# Side-chain preferences of a minibinder against a phage gp6-like connector protein

The binder examined here covers a largely helical surface, together with a short stretch of loop, on the phage gp6-like head-tail connector protein from Lactobacillales. This surface offers a mixture of nonpolar, polar and charged side chains.

Target sequence: MAEEQVNLLNAKMLLDELHVDESPEELATIKSLINDASVIIRGSIRDNLSEEDVLKTAGNLFNRLISALATQMYYDRTLSTGYSAGVQIMLNQLRAKVLGGQDETI

Starting minibinder, 88 residues: SPSYLSQAQKDQLLEDILNEIKKTDLKDEKQFKFFVKNLGLAFEDAIEQNPENKDAIESSIVKIAEAGRKGASEAEKKKLVEELLLLV

The two are predicted to dock like this:
Amino acid sequence: MAEEQVNLLNAKMLLDELHVDESPEELATIKSLINDASVIIRGSIRDNLSEEDVLKTAGNLFNRLISALATQMYYDRTLSTGYSAGVQIMLNQLRAKVLGGQDETI
Amino acid sequence: SPSYLSQAQKDQLLEDILNEIKKTDLKDEKQFKFFVKNLGLAFEDAIEQNPENKDAIESSIVKIAEAGRKGASEAEKKKLVEELLLLV
Repeated sequence: MAEEQVNLLNAKMLLDELHVDESPEELATIKSLINDASVIIRGSIRDNLSEEDVLKTAGNLFNRLISALATQMYYDRTLSTGYSAGVQIMLNQLRAKVLGGQDETI
Repeated sequence: SPSYLSQAQKDQLLEDILNEIKKTDLKDEKQFKFFVKNLGLAFEDAIEQNPENKDAIESSIVKIAEAGRKGASEAEKKKLVEELLLLV
């Protein structure tokens, strides 16, 4: 039986997706962007939301969102144009999953 | 059928996608590929819920990016994004 623990997005994988030549400096930058994206995403959902809990609840979506946001920050460090549409859509999806669904109204 | 997105969310997405087309140099092949990939990632859950729509969603995203690349009218770009949003 293959049991997959969802781990936080690997910096080497993102560096390869960006087609950036590997160097210690670029790898450190990518690691920092992944961590920054995790903090930003979790903070926009709920104060004190742990990375571990999001990985357990919706790890694949979380990693897709981190990939998209970290990529955006790699090219636009200050997010001067706001979140891309892809980031905003995935953030709304993640928020719904983490908060246990938005609406029980009948 | 229930859409996972409300009409208000779809209206906001329409504006967001149109703005992303404006701020992306879609003639640059790297930016074109990133635009298509990012939007595809954002709709991956919609594809999981309705796998029969996978090809239509992916094709619609490419058509939107191509319309942006060739400088299609605002009306044509809006129509293409609205068609994508009917699939999700």

All structures and outcomes reflect how a structure prediction model sees the interface, and none comes from an experiment. Each round makes one substitution in the binder and compares the variant with the running best, initially the starting design. Target residues are always marked as such, and all others belong to the binder.

## 1. p.Glu20Ala

Glu20, in the binder's first helix, is shortened to alanine. Its partners are unknown, because the starting design cannot be placed reliably on the target. Predicted binding is reduced, and glutamate stays. The variant's placement is also uncertain, so no contact explains the loss.

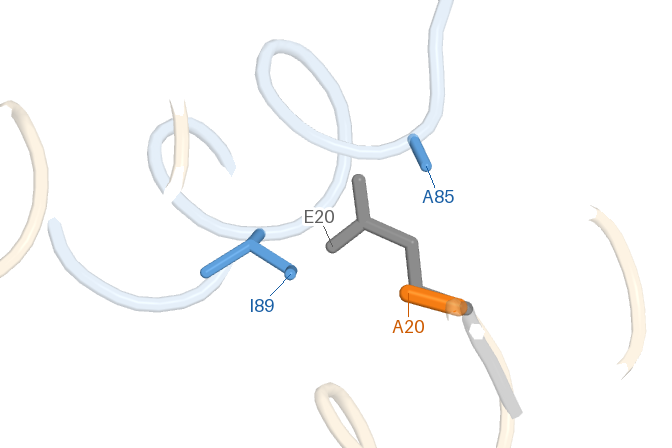
p.Glu20Ala, with the old binder laid onto the new pose, the old side chain in gray, the new one in orange and target Ala85 and Ile89 in blue. Here and below, any dashes link polar atoms that lie close in one sampled model; some don't hold up in repeat predictions, and the text doesn't count them.

## 2. p.Tyr4Ala

Tyr4, in the N-terminal loop and likewise without assignable partners, loses its aromatic ring. Predicted binding is essentially unchanged, and the starting design remains the running best. Ala4 makes no consistent contact with the target, and the ring seems to matter little in this background.

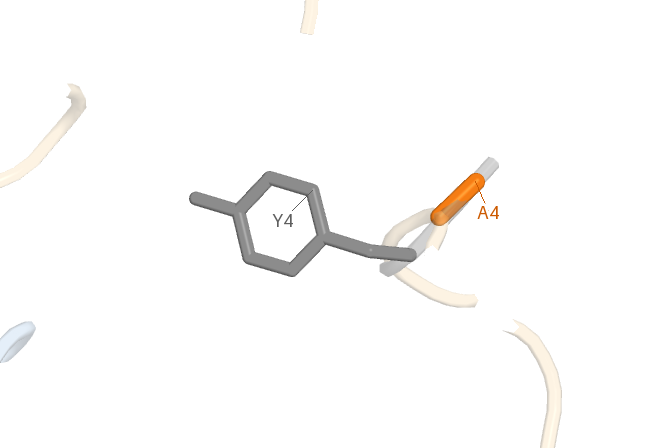
p.Tyr4Ala, with the old binder laid onto the new pose and no target residue near enough to draw.

## 3. p.Leu5Phe

The neighbouring loop residue, Leu5, whose contacts are also undefined, becomes phenylalanine. The variant is expected to be a stronger binder and becomes the running best. Phe5 rests against target Gln93, suggesting that a broad, flat ring helps settle the loop against the target helix.

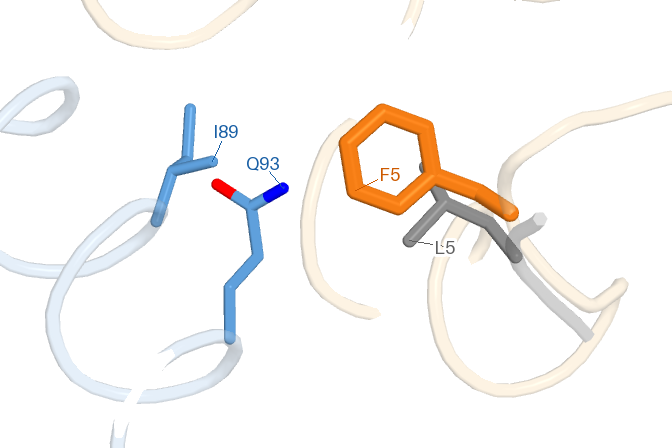
p.Leu5Phe near target Ile89 and Gln93, with the old binder laid onto the new pose.

## 4. p.Leu39Val

Valine replaces Leu39, a second-helix residue that only grazes target Ala85, Gly86 and Ile89. Predicted binding is greatly reduced, so leucine is retained. The variant has no dependable placement, and leucine's light contacts do not account for so large an effect.

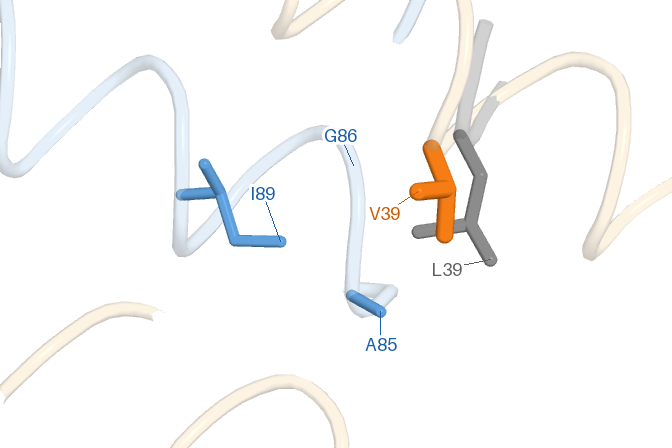
p.Leu39Val beside target Ala85, Gly86 and Ile89.

## 5. p.Asp16Trp

Asp16, in the first helix and just within reach of target Ala85 and Gln88, becomes tryptophan. A much weaker binder is expected, and the substitution is dropped. The binding arrangement becomes uncertain, perhaps because the bulky indole cannot fit where aspartate sits.

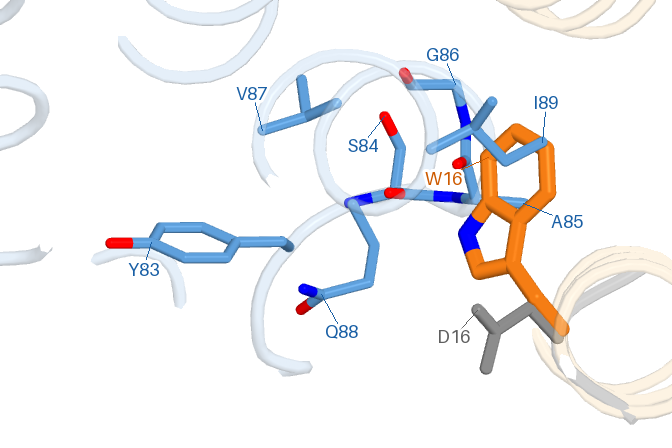
p.Asp16Trp, laid onto the earlier design's pose, with target residues Tyr83 through Ile89.

## 6. p.Asp45Ala

Asp45, in the second helix, forms a salt bridge with target Arg64 and is changed to alanine. Predicted binding is reduced, and aspartate stays. Ala45 merely brushes target Gln93. Glu48 now pairs with target Arg64, but the backbone hydrogen bond from Leu41 to that arginine disappears. Asp45 may therefore position the arginine in a way that Glu48 cannot.

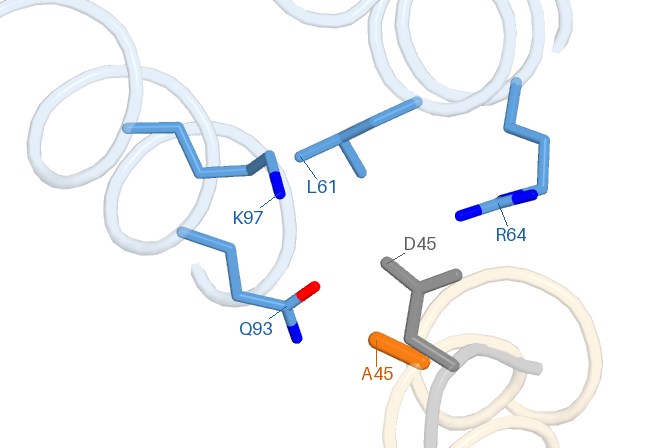
p.Asp45Ala among target Leu61, Arg64, Gln93 and Lys97.

## 7. p.Ala42Leu

Leucine replaces Ala42, which sits in the second helix against target Gly86 and Ile89. The variant is expected to be a far weaker binder and is set aside. No reliable complex emerges. Glycine lets a partner helix approach closely, so a larger side chain opposite it probably forces the surfaces apart.

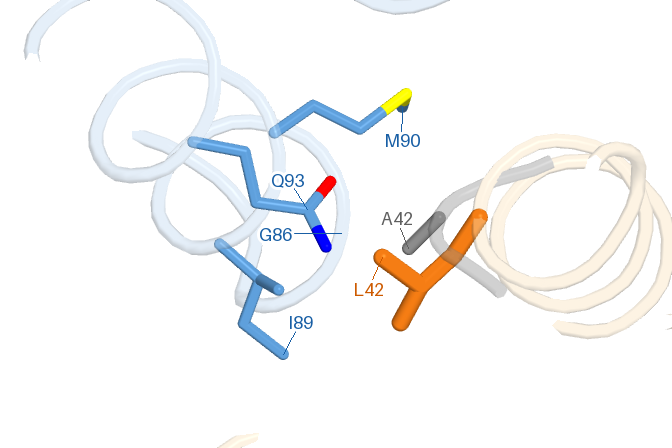
p.Ala42Leu with target Gly86, Ile89, Met90 and Gln93.

## 8. p.Glu44Leu

Glu44, a second-helix residue that both lies against target Arg64 and forms a salt bridge with it, becomes leucine. Predicted binding is reduced, leaving the running best as it is. Leu44 still touches the arginine but cannot pair with its charge, which suggests that the carboxylate adds something beyond packing.

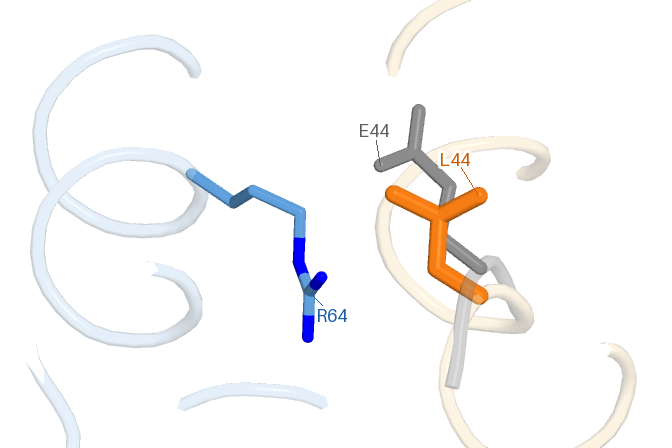
p.Glu44Leu beside target Arg64.

## 9. p.Lys30Arg

Lys30, in the second helix, rests on target Tyr75 and is exchanged for arginine. Predicted binding is greatly improved, and the substitution is carried forward. Arg30 keeps the same partner, while Phe34 gains contacts with target Gln72 and Ser84, and Asn38 with target Ala68. The flat guanidinium group may suit the tyrosine ring better, seating the following helical turns more closely.

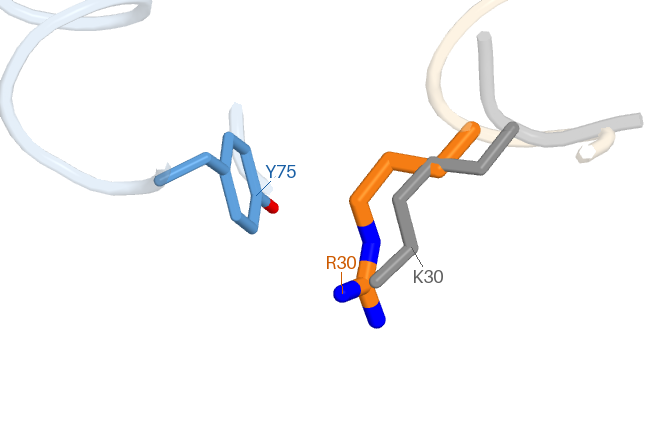
p.Lys30Arg beside target Tyr75.

## 10. p.Leu41Val

Valine replaces Leu41, a second-helix residue that contacts target Arg64 and Met90 and hydrogen-bonds to the arginine through its backbone. A much weaker binder is expected, so leucine stays. Val41 keeps target Met90 but loses both interactions with the arginine. Meanwhile Asn38 leaves target Ala68, lies against target Gly86, and hydrogen-bonds to that glycine's backbone and to target Ser84. These new bonds apparently cannot make up for the lost hold on the arginine.

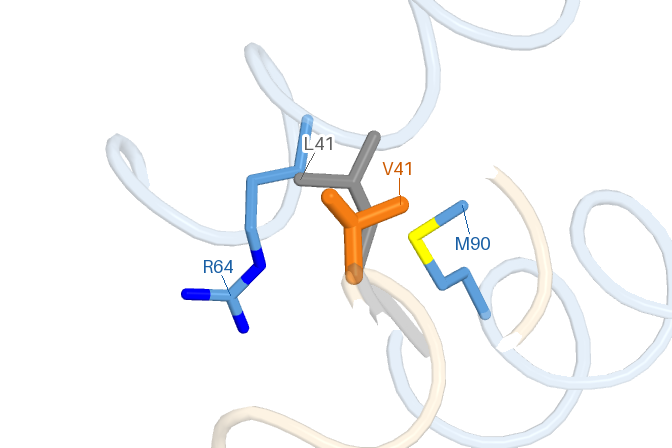
p.Leu41Val with target Arg64 and Met90.

## 11. p.Asn38Ser

Asn38, which meets target Ala68 from the second helix, becomes serine. Predicted binding is improved, and this variant takes over as the running best. Ser38 only skims target Ala68, Ser84, Gly86 and Met90, while Phe34 now reaches target Ala68. The smaller residue probably helps by making room for the nearby ring.

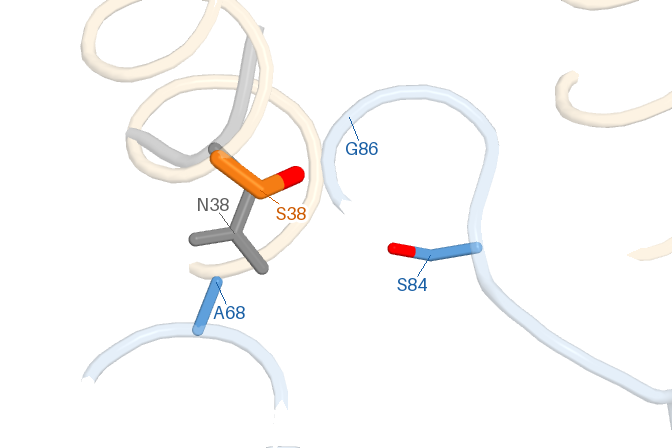
p.Asn38Ser among target Ala68, Ser84 and Gly86.

## 12. p.Leu41Val

The same valine substitution is now made alongside Ser38, with Leu41 still touching target Arg64 and Met90 and making its backbone hydrogen bond. Predicted binding is again greatly reduced, and leucine is kept. Val41 retains only target Met90. The repetition points to the lost arginine interactions, rather than the rearrangement of Asn38, as the likely cause.

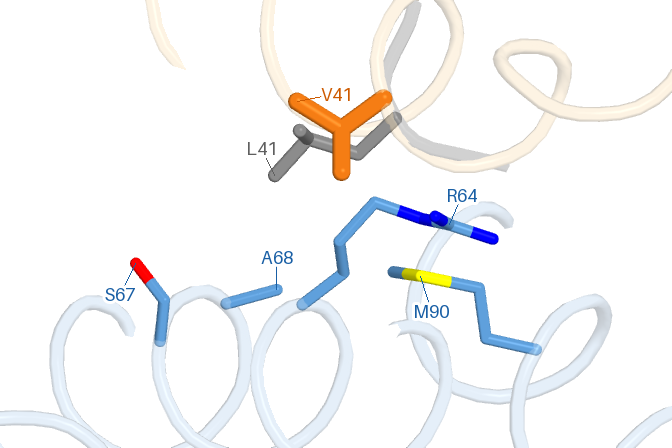
p.Leu41Val with target Arg64, Ser67, Ala68 and Met90.

## 13. p.Arg30Phe

Arg30, lying against target Tyr75, becomes phenylalanine. The variant is expected to be a weaker binder, and arginine remains. Phe30 also contacts the tyrosine, so contact alone does not distinguish the residues tried here. Arginine may be preferred because it combines a flat group, which lysine lacks, with reach and charge, which phenylalanine lacks.

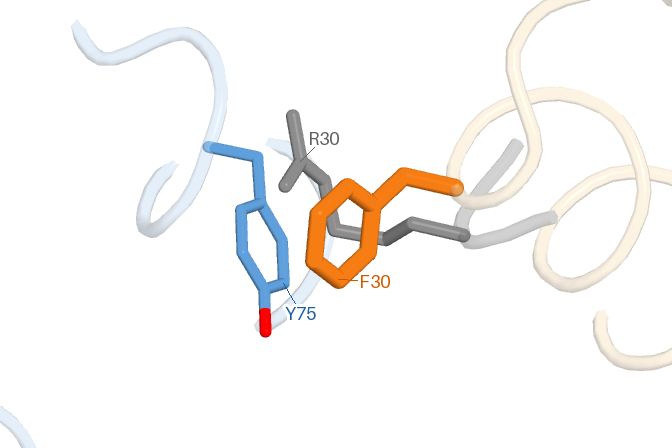
p.Arg30Phe beside target Tyr75.

## 14. p.Leu13Ile

Leu13, in the first helix, touches target Ile89 and is replaced by its isomer isoleucine. A stronger binder is expected, and the substitution joins the running best. Ile13 keeps target Ile89, which Phe5 now also reaches, and both Asp16 and Leu39 settle against target Ala85. The altered shape plausibly lets both binder helices fit this patch more snugly.

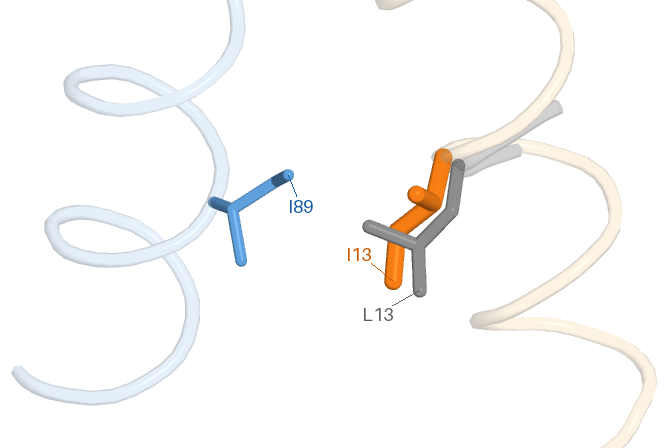
p.Leu13Ile beside target Ile89.

## 15. p.Ile13Met

Unbranched methionine replaces Ile13 at its contact with target Ile89. Predicted binding is about the same, so isoleucine stays. Met13 preserves that contact, although Asp16 loses its packing against target Ala85. The position appears to accept more than one hydrophobic shape, and the Asp16 contact seems dispensable.

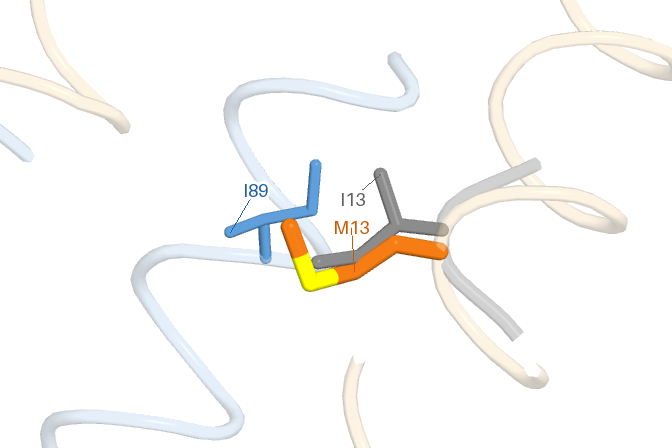
p.Ile13Met beside target Ile89.

## 16. p.Leu39Thr

Leu39, now resting on target Ala85, becomes threonine. Predicted binding is effectively unchanged, and the substitution is not adopted. Thr39 lightly brushes target Gly86. Ile17 gains a contact with target Ile89 as Phe5 loses its own, and Asp16 eases away from target Ala85. These shifts may offset one another, but they do not explain why threonine is tolerated when similarly shaped valine, in the earlier background of round 4, is not.

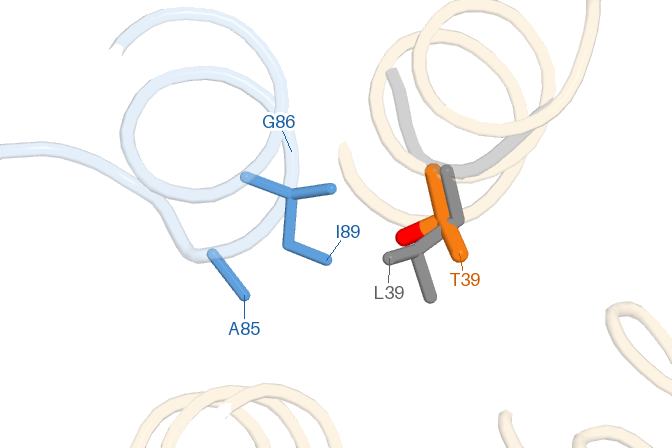
p.Leu39Thr beside target Ala85, Gly86 and Ile89.

## The resulting design and the target's preferences

The overall best design is p.Leu5Phe + p.Leu13Ile + p.Lys30Arg + p.Asn38Ser. It is expected to be a much stronger binder than the start, and its interface is modelled with confidence.

Final sequence: SPSYFSQAQKDQILEDILNEIKKTDLKDERQFKFFVKSLGLAFEDAIEQNPENKDAIESSIVKIAEAGRKGASEAEKKKLVEELLLLV

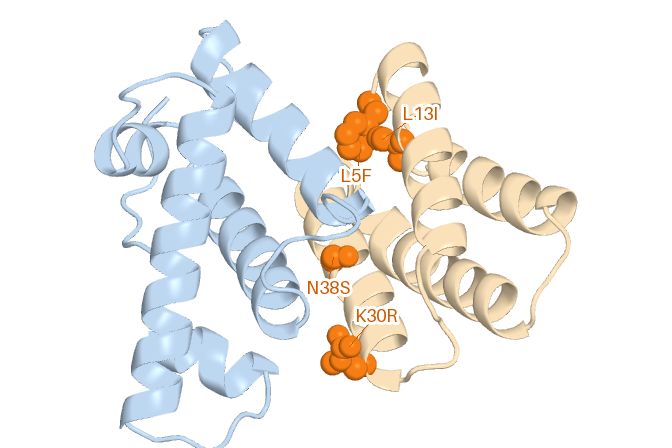
The whole final complex, with the target in pale blue, the binder in pale orange and the side chains that differ from the start as orange spheres.

The predictions favor an interface carried mainly by the binder's second helix. Around target Arg64, they favor acidic side chains at binder positions 44 and 45, and leucine at 41, which also reaches target Met90. Toward the other end of that helix, arginine is preferred at 30, against target Tyr75. A small serine at 38 appears to leave Phe34 room to lie across target Ala68, Thr71, Gln72 and Ser84. The patch around target Gly86, Ile89 and Gln93 suits nonpolar partners: phenylalanine at 5, isoleucine or methionine at 13, and a compact alanine at 42.

Other contacts complete the modelled interface. Tyr4 hydrogen-bonds to target Gln93, Glu20 rests on target Ser84 and Ala85, Lys23 hydrogen-bonds to the backbone of target Thr81, and Lys37 forms a salt bridge with target Glu17. No round varies Lys23, Phe34 or Lys37, so their importance is untested.

The predictions disfavor bulky replacements at 16 and 42, removal of the acids at 20, 44 and 45, phenylalanine in place of Arg30, and valine at 41. Leucine remains the safest choice at 39, where tolerance of a smaller residue may depend on the rest of the binder.